# Supplementary Note: Sequence changes in a nanobody against a DUF91 domain-containing protein

## Target, binding site and starting design

The target was a DUF91 domain-containing protein from Candidatus Bathyarchaeota archaeon; the sequence used may be one domain of it. The binder was a nanobody. Every structure and every binding outcome described here was computed, and none was measured at the bench.

Target sequence: MREAVLANPSLIEEGFKPISFEKKVKPGFIDVYGVDSKGRLVVVELKRSPAGREAVLQLARYLESLKGEAGRKIRGILAAPGLRKGAQKMLEKLDMEYKHLDPKLCFETLRKWKHRKISDYFKKTAAD

Starting nanobody sequence: EVQLVESGGGLVQAGGSLRLSCVASGIILRLHWMAWYRQPPGNERDWVATIHGDDIRYADSVKGRFTVSRDNAKNTLYLQMNSLEPEDTATYYCWDYNNLIWGQGTLVTVSS

Structure prediction before any mutation:
Amino acid sequence: MREAVLANPSLIEEGFKPISFEKKVKPGFIDVYGVDSKGRLVVVELKRSPAGREAVLQLARYLESLKGEAGRKIRGILAAPGLRKGAQKMLEKLDMEYKHLDPKLCFETLRKWKHRKISDYFKKTAAD
Amino acid sequence: EVQLVESGGGLVQAGGSLRLSCVASGIILRLHWMAWYRQPPGNERDWVATIHGDDIRYADSVKGRFTVSRDNAKNTLYLQMNSLEPEDTATYYCWDYNNLIWGQGTLVTVSS
């Protein structure tokens, strides 16, 4: 899923730009850390299977760990093929967002972008 | 170890211009996602512009009046502010998205 988002960031939303993948923070590693078209920080949690409350809480912990340093609200997006019972309510209470994204769409995206484009982009970001 | 130091703020009359600088140390500016933000008195910090490489994005409120540029040899980020309005009065900050680091800020006051 991370490779698909690297190849096509619009899988998250139009104008989204990834800054780093697996960004280390105190409670762990953020799957995707980026910026939206309005300069806002975006933290994305990627799940290959329907996401439950624990995924929402994990995302919330990442947002909290960055809050003091960023000095502003940070957007949290849970990207998964579906939501388990209670996860949607918890996202709403915590002012976080859900994006439907499944492994099949990710695989199809990578097939379209395979070869030179994906390889060159990945080499460029890894080298820098 | 990483530091961002803004300068160039001051008092200016409406319609005037200022150029702000952000000198970076401990990083290579060209390789980072950088931004200008501003904080009007008593308000939250507002996004002004983001730069990475040659890709620059501006907030609608400053498009056409503000220009971001970078001097790689001096490791310095600039904000050229033209046609200043009283609503542009704020403390202006340089921000590094990669390291989550703010500069100390520089105060811009635009009088009518």

The site combined a strand surface, including target Lys17, Ile19, Val35 and Gly39, with a loop at Glu69 to Arg72. It offered a greasy patch, several positive charges and exposed backbone.

In the starting model, binder Trp33 (CDR1) packed on Lys17, Ile19 and Val35. Arg57 (CDR2) hydrogen-bonded to the backbone of Gly15 and Asp36. In CDR3, Tyr97 covered Ile19, Val35 and Leu41 and bonded to the Gly39 backbone, while Trp95 and Leu100 met Ala70 and Glu69. Framework residues Tyr37, Trp47 and Trp102 completed the contact.

Each candidate was built on the best design so far, which was replaced only when a candidate was predicted to bind better.

## Leu31→Tyr/Trp33→Met/Asp55→Gln

These mutations changed two CDR1 positions and one in CDR2. Leu31 had no steady target contact, Trp33 packed on Lys17, Ile19 and Val35, and Asp55 lay at the edge of Lys17. Basically, the triple mutation was predicted to push binding downward. Met33 kept its predecessor's three neighbours and Gln55 hydrogen-bonded to Lys17, but Arg57 lost its bond to the Asp36 backbone. Losing the aromatic ring at 33 may have contributed, though the mutations were not separated.

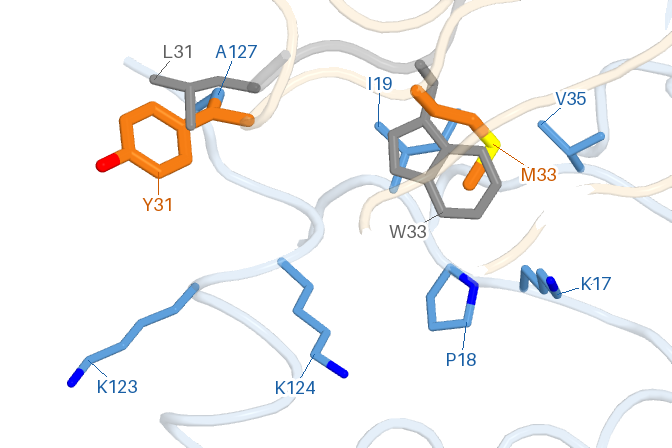
Leu31→Tyr and Trp33→Met, with the old side chains in gray, the new ones in orange and target residues including Lys17, Ile19, Val35 and Ala127 in blue. Each close-up shows one of several predicted models, with close polar atoms joined by dashes; the text counts only contacts that most of the models share.

## Leu29→Ile/Leu31→Asp/Trp33→Phe

All three mutations fell in CDR1. Only Trp33 touched the target, through Lys17, Ile19 and Val35. The binding call, again a computed one, was improved relative to the best design so far, and all three mutations were carried forward. Phe33 held the same three residues. Elsewhere, Asp55 formed a salt bridge with Lys17 and Trp102 packed on Arg72, while the Asn98 backbone lost its bond to Lys23. A smaller aromatic ring evidently still suited the greasy patch, but the gain cannot be assigned to one mutation.

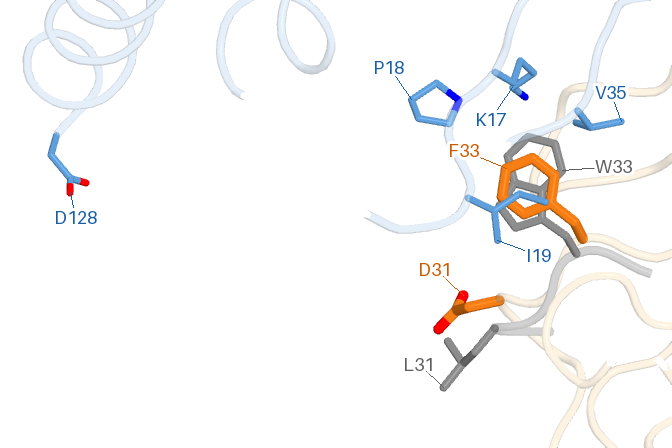
Leu31→Asp and Trp33→Phe, shown with target Lys17, Pro18, Ile19, Val35 and Asp128.

## Phe33→Ala/Arg57→Phe/Asn98→Ile

Phe33 packed on Lys17, Ile19 and Val35; Arg57 packed on Lys17 and bonded to the Gly15 backbone; Asn98, in CDR3, only grazed Ile19 and Lys23. Versus the best design so far, this variant was probably the weaker binder, with a large predicted loss. The model gave no placement reliable enough to read new contacts. Removing an aromatic and a charged hydrogen-bonding group together plausibly cost the interface, but the shares are unknown.

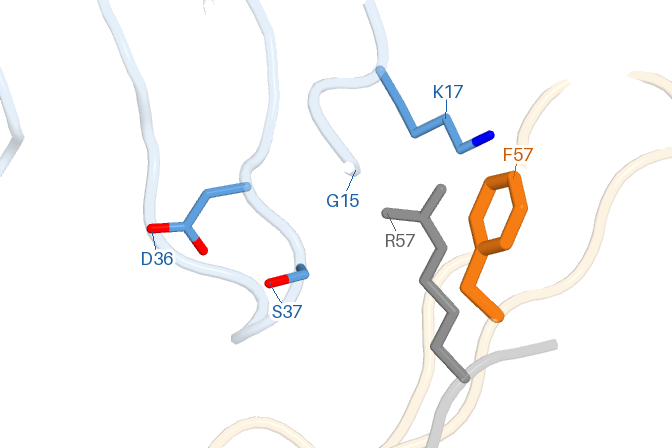
Arg57→Phe near target Gly15, Lys17, Asp36 and Ser37.

## Asp55→Trp/Tyr97→Phe/Leu100→Thr

Asp55 formed a salt bridge with Lys17. Tyr97 packed on Ile19, Val35, Gly39 and Leu41, with its backbone bonded to Tyr33 and its side chain to the Gly39 backbone. Leu100 packed on Glu69. Basically, these mutations together were predicted to push binding sharply downward. No trustworthy pose emerged. Tryptophan could not supply the negative charge facing Lys17, nor phenylalanine the tyrosine hydroxyl, so either loss may have mattered.

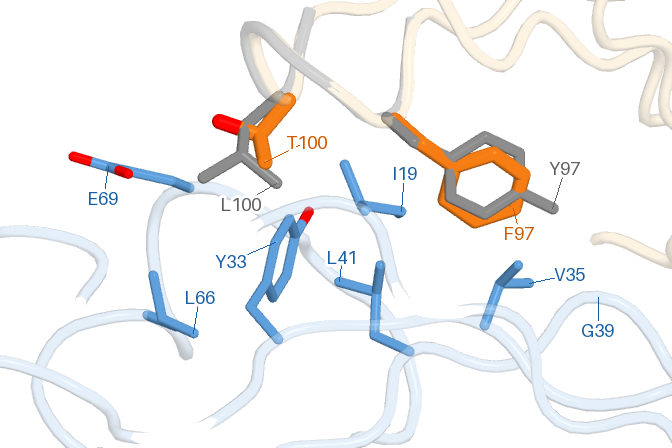
Tyr97→Phe and Leu100→Thr, laid onto the earlier design's pose, with target Ile19, Tyr33, Gly39 and Glu69 among the residues drawn.

## Phe33→Asn/Asn98→Asp/Leu100→Ile

Here Phe33 covered Lys17, Ile19 and Val35, Asn98 made marginal contact with Ile19 and Lys23, and Leu100 packed on Glu69. The computed binding call was much weakened relative to the best design so far. Contacts could not be read with confidence. A polar asparagine is a poor match for Ile19 and Val35, which is one likely contributor among the three.

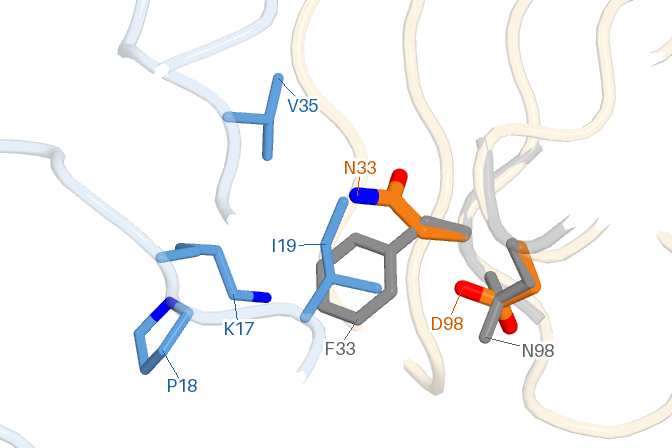
Phe33→Asn and Asn98→Asp, laid onto the earlier design's pose, near target Lys17, Pro18, Ile19 and Val35.

## Phe33→Val/Asp55→Ile/Arg57→Ser

This candidate altered Phe33 on the greasy patch, Asp55 in its salt bridge with Lys17, and Arg57, which packed on Lys17 and bonded to the Gly15 backbone. Versus the best design so far, it was probably a far weaker binder, according to the model. Its pose was too uncertain to interpret. The mutations removed an aromatic ring and both charged CDR2 side chains, any of which could have contributed.

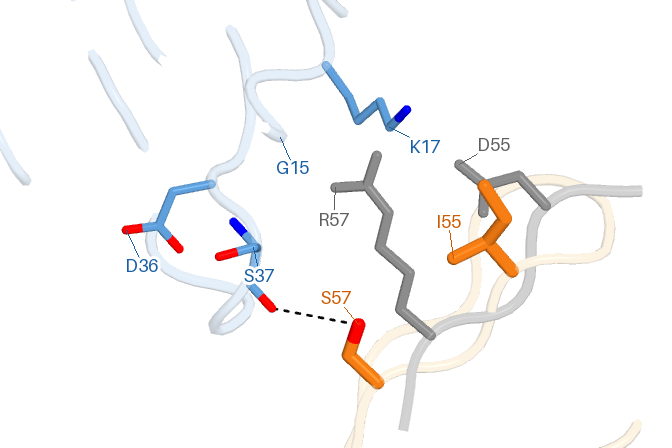
Asp55→Ile and Arg57→Ser near target Gly15, Lys17, Asp36 and Ser37.

## Phe33→Leu/Arg57→Phe/Tyr97→Leu

Phe33 and Tyr97 shared Ile19 and Val35, Tyr97 also bonded to the Gly39 backbone, and Arg57 bonded to that of Gly15. Basically, the combination was predicted to push binding a long way downward. The new side chains had no dependable placement. Leucine is greasy but has neither an aromatic ring nor a hydroxyl, a possible reason that the combined mutations leave unproven.

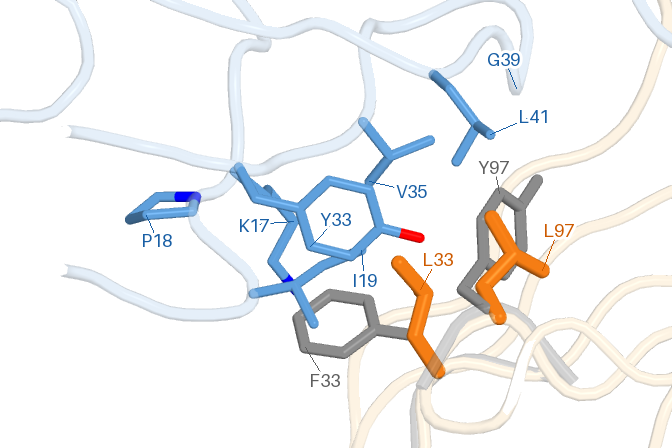
Phe33→Leu and Tyr97→Leu, laid onto the earlier design's pose, with target Lys17, Ile19, Tyr33, Val35 and Gly39 among the residues drawn.

## Asn98→Tyr

This single CDR3 mutation replaced an asparagine at the margin of Ile19 and Lys23. The binding call was strongly weakened relative to the best design so far, again by prediction. Tyr98 actually gained contacts, packing on Ile19 and Ser20 with its backbone bonded to Lys23. However, Trp102 lost its bond to the Ala70 backbone and its packing on Arg72. The bulkier side chain may have disturbed this neighbouring contact.

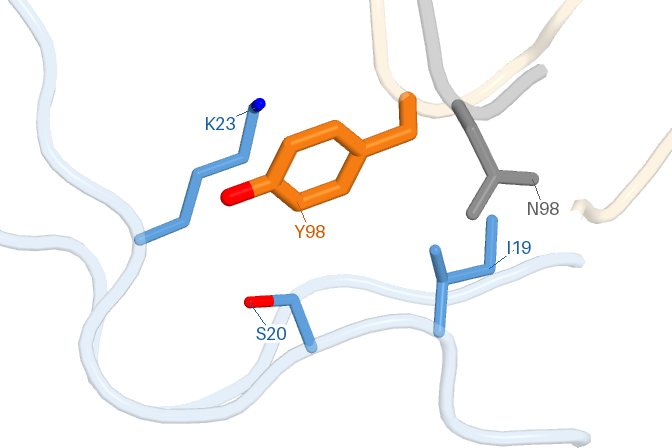
Asn98→Tyr beside target Ile19, Ser20 and Lys23.

## His52→Gly/Asp54→Gly/Asn99→Thr

His52, in CDR2, lay at the fringe of Lys17; Asp54, also in CDR2, and Asn99, in CDR3, had no steady target contact. Versus the best design so far, the triple variant was probably the stronger binder, and all three mutations were carried forward. Gly52 stayed at the fringe of Lys17, while Gly54 and Thr99 remained clear of the target. The contacts do not explain the predicted gain.

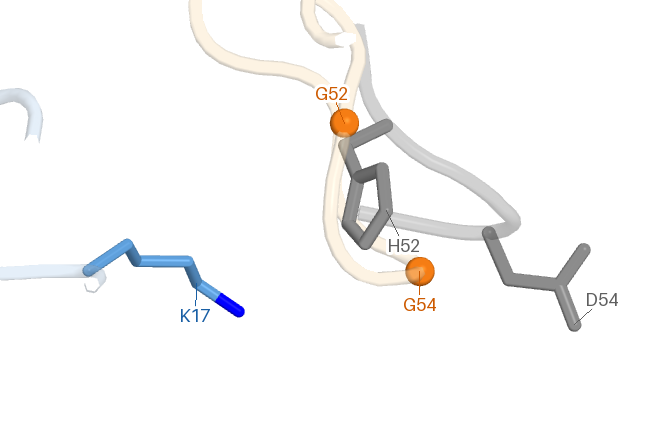
His52→Gly and Asp54→Gly near target Lys17.

## Phe33→Leu

This mutation tested leucine alone where Phe33 packed on Lys17, Ile19 and Val35. Basically, it was predicted to push binding far downward. Leu33 still reached all three residues, but Asp55 no longer packed on Lys17 and Arg57 lost its bond to the Asp36 backbone. Since leucine is also greasy, the missing aromatic ring is the likelier reason.

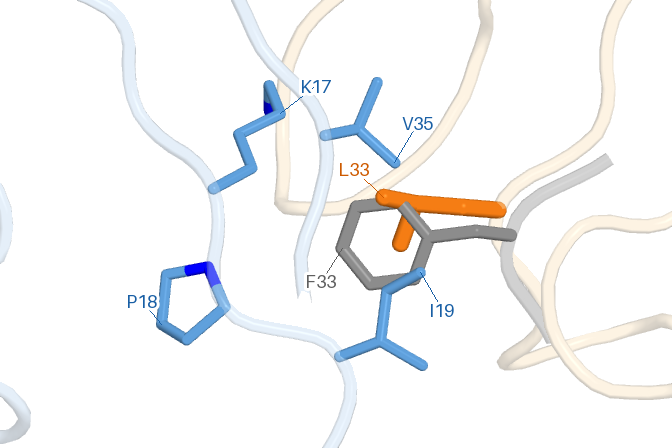
Phe33→Leu near target Lys17, Pro18, Ile19 and Val35.

## Asp55→Glu

Asp55 packed on Lys17 and formed a salt bridge with it. The computed binding call was essentially unchanged relative to the best design so far, so Asp55 was retained. Glu55 preserved the salt bridge, and the Gly52 backbone gained a hydrogen bond to Lys17. Keeping the negative charge probably accounts for the tolerance.

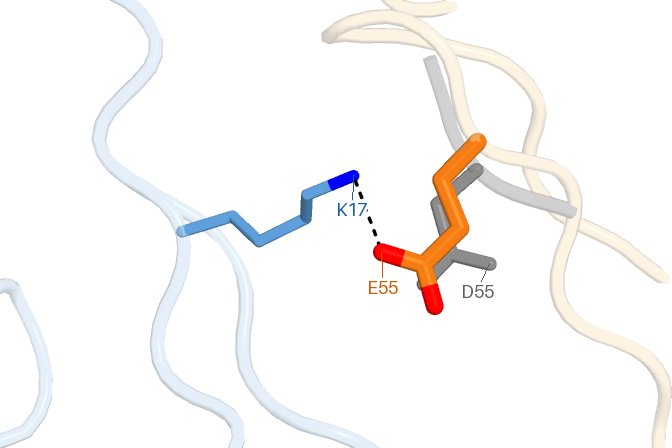
Asp55→Glu beside target Lys17.

## Asp55→Gln/Arg57→Trp/Tyr97→Ser

Asp55 paired with Lys17; Arg57 bonded to the backbone of Gly15 and Asp36 and packed on Lys17 and Ser37; Tyr97 combined greasy contacts with its bond to the Gly39 backbone. Versus the best design so far, this variant was probably the weaker binder by a large margin. The predicted pose was not dependable. Two charges and an aromatic ring disappeared together, so their effects cannot be separated.

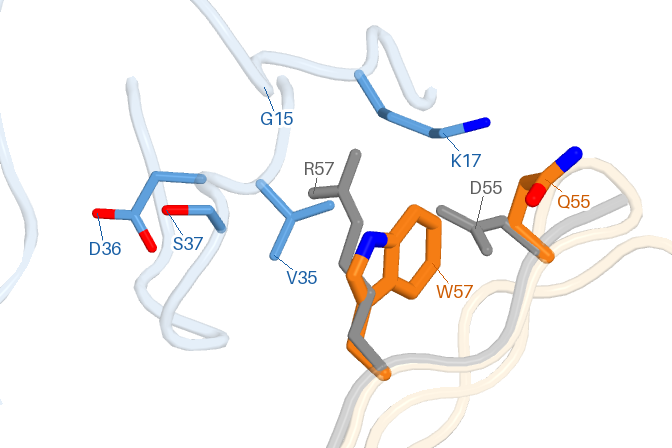
Asp55→Gln and Arg57→Trp, laid onto the earlier design's pose, near target Gly15, Lys17, Asp36 and Ser37.

## Gly53→Ser/Tyr97→Phe/Leu100→Ile

The Gly53 backbone hydrogen-bonded to Lys17, Tyr97 spanned Ile19, Val35, Gly39 and Leu41, and Leu100 packed on Glu69. Basically, the three mutations were predicted to push binding steeply downward. Ser53 lost its contact. Phe97 kept much of the packing but not the side-chain bond to the Gly39 backbone, as expected without a hydroxyl. Ile100 reached Lys23 and Leu66 as well as Glu69, and Glu44 gained a salt bridge with Arg72, yet these additions did not compensate in the prediction.

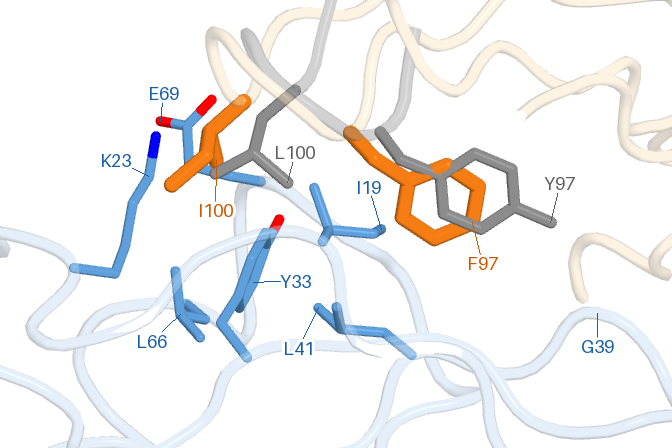
Tyr97→Phe and Leu100→Ile, with target Ile19, Tyr33, Gly39, Leu66 and Glu69 among the residues drawn.

## Met34→Ile

Met34, in CDR1, had no steady target contact. The binding call was improved relative to the best design so far, as computed, and Ile34 was carried forward. Ile34 did not touch the target either. Nearby contacts shifted: Tyr37 and Trp102 packed on Gly71 and Trp95 bonded to the Glu69 backbone, while Tyr37 lost its bond to the Gly39 backbone. The effect was presumably indirect, through packing within the nanobody.

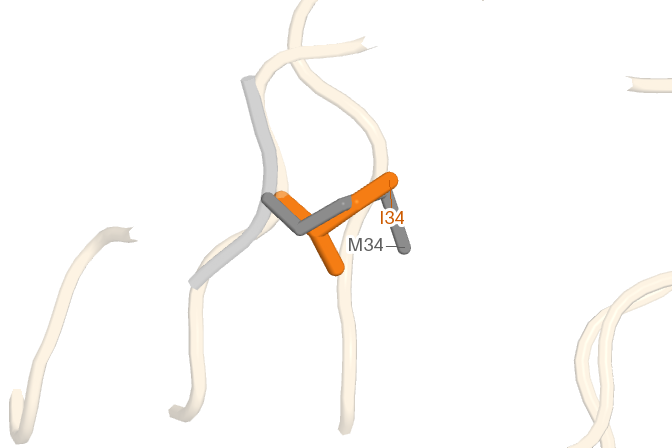
Met34→Ile, with no target residue close enough to be drawn.

## Arg57→Tyr

Arg57 bonded to the backbone of Gly15 and Asp36 and packed on Lys17 and Ser37, despite sharing a positive charge with Lys17. Versus the best design so far, the Tyr57 variant was probably the weaker binder. Tyr57 packed on Ser37, Lys38 and Gly39, and Tyr37 gained a bond to the Ala70 backbone, but Trp47 lost its contacts with Lys38 and Gly39. New packing apparently did not replace the arginine's hydrogen bonds.

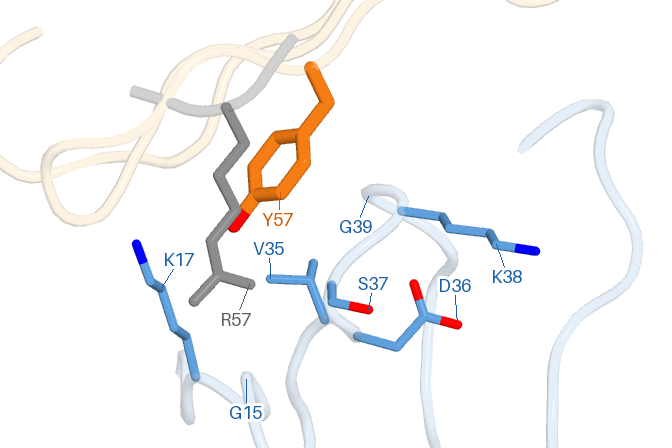
Arg57→Tyr, with target Gly15, Lys17, Asp36, Ser37 and Lys38 among the residues drawn.

## Phe33→Trp/Thr99→Asn/Leu100→Glu

Phe33 covered Lys17, Ile19 and Val35, Thr99 had no steady contact, and Leu100 packed on Glu69. Basically, this combination was predicted to push binding far downward. No contacts could be assigned reliably. Glu100 would place a negative charge near the like-charged Glu69, a plausible penalty, although the other mutations were not tested apart from it.

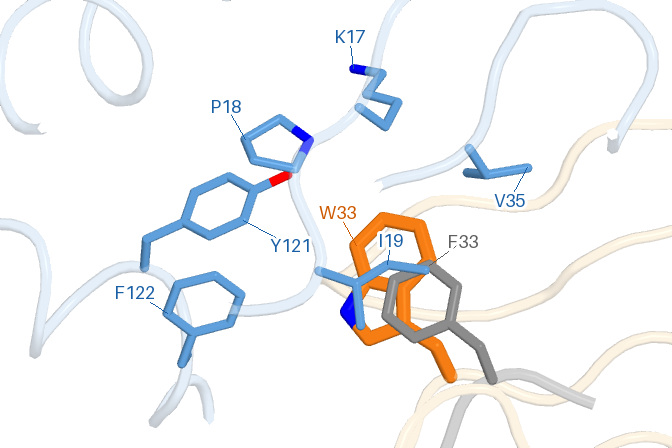
Phe33→Trp near target Lys17, Ile19, Val35, Tyr121 and Phe122.

## Trp95→Leu/Tyr97→Asn/Leu100→Asn

All three mutations lay in CDR3. Trp95 packed on Glu69 and Ala70 and bonded to the Glu69 backbone; Tyr97 packed on Ile19, Val35 and Gly39 and bonded to the Gly39 backbone; Leu100 packed on Glu69. The predicted binding call was heavily weakened relative to the best design so far. The model settled on no clear pose. Two aromatic side chains were lost at once, which probably stripped away much of the CDR3 surface.

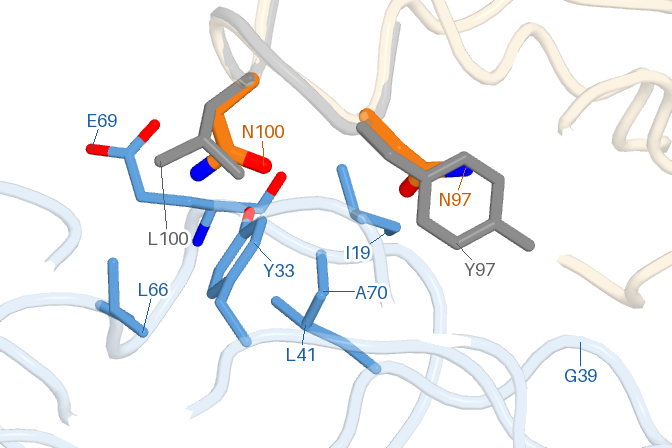
Tyr97→Asn and Leu100→Asn, laid onto the earlier design's pose, with target Ile19, Tyr33, Gly39, Glu69 and Ala70 among the residues drawn.

## Phe33→Gly/Gly53→Ile/Leu100→Val

Phe33 packed on Lys17, Ile19 and Val35, the Gly53 backbone bonded to Lys17, and Leu100 packed on Glu69. Versus the best design so far, this variant was probably a much weaker binder. Gly33 lost its target contact. Ile53 took over packing on the same three residues and kept the backbone bond, but the pose shifted, Val100 made only marginal contact with Tyr33 and Leu66, and Trp95 lost its bond to the Glu69 backbone. A greasy residue at 53 apparently could not stand in for the aromatic at 33.

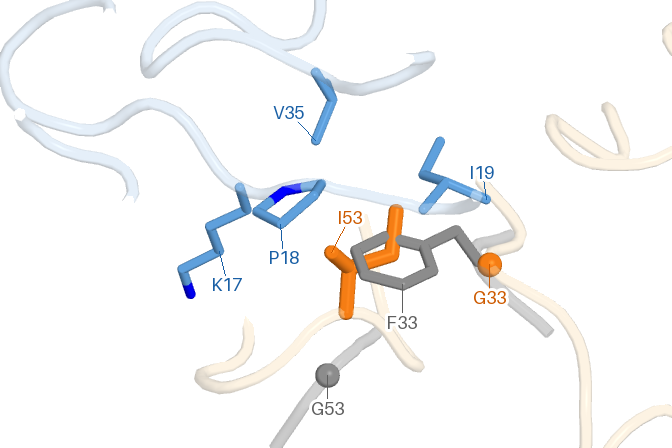
Phe33→Gly and Gly53→Ile near target Lys17, Pro18, Ile19 and Val35.

## Final design

The best design overall was the Met34→Ile candidate, which also carried Leu29→Ile, Leu31→Asp, Trp33→Phe, His52→Gly, Asp54→Gly and Asn99→Thr. It was predicted to bind far better than the starting nanobody, and its modelled interface was confident.

Final nanobody sequence: EVQLVESGGGLVQAGGSLRLSCVASGIIIRDHFIAWYRQPPGNERDWVATIGGGDIRYADSVKGRFTVSRDNAKNTLYLQMNSLEPEDTATYYCWDYNTLIWGQGTLVTVSS

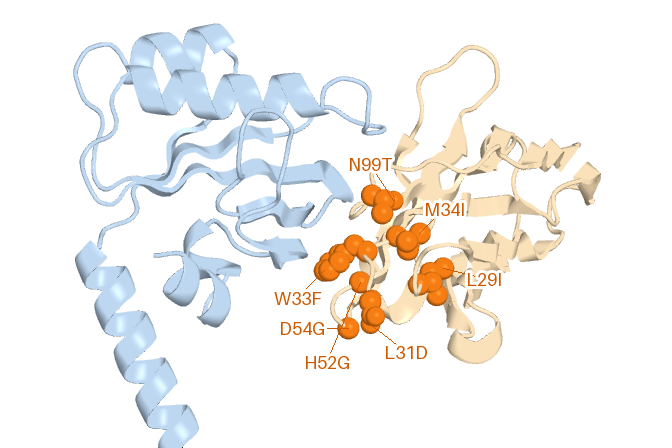
The whole final complex, with the target in pale blue, the nanobody in pale orange and the side chains that differ from the start as orange spheres.

## What this target wants from a binder

The predictions favored an aromatic side chain at binder position 33, against target Lys17, Ile19 and Val35. Phenylalanine served best, and leucine alone was costly even though it touched the same residues. Position 55 favored a negative charge facing Lys17, with aspartate and glutamate about equal. Position 57 favored arginine, which reached the backbone of Gly15 and Asp36; tyrosine alone was worse.

In CDR3, Tyr97 appeared to matter for both its ring and its bond to the Gly39 backbone, while Trp95 and Leu100 covered the Glu69 loop. Replacements at these three positions were always tested in combination, so their individual weights remain uncertain. Asn98 was best left small, since tyrosine alone was strongly unfavorable. Gly53 offered a backbone bond to Lys17, but its replacements were also tested only in company.

Positions without direct contact still counted: Ile34 helped on its own, whereas the changes at 29, 31, 52, 54 and 99 came in groups. The predictions advise against giving up the aromatic at 33, the arginine at 57 or the small residue at 98, and against assuming that added contacts mean stronger binding.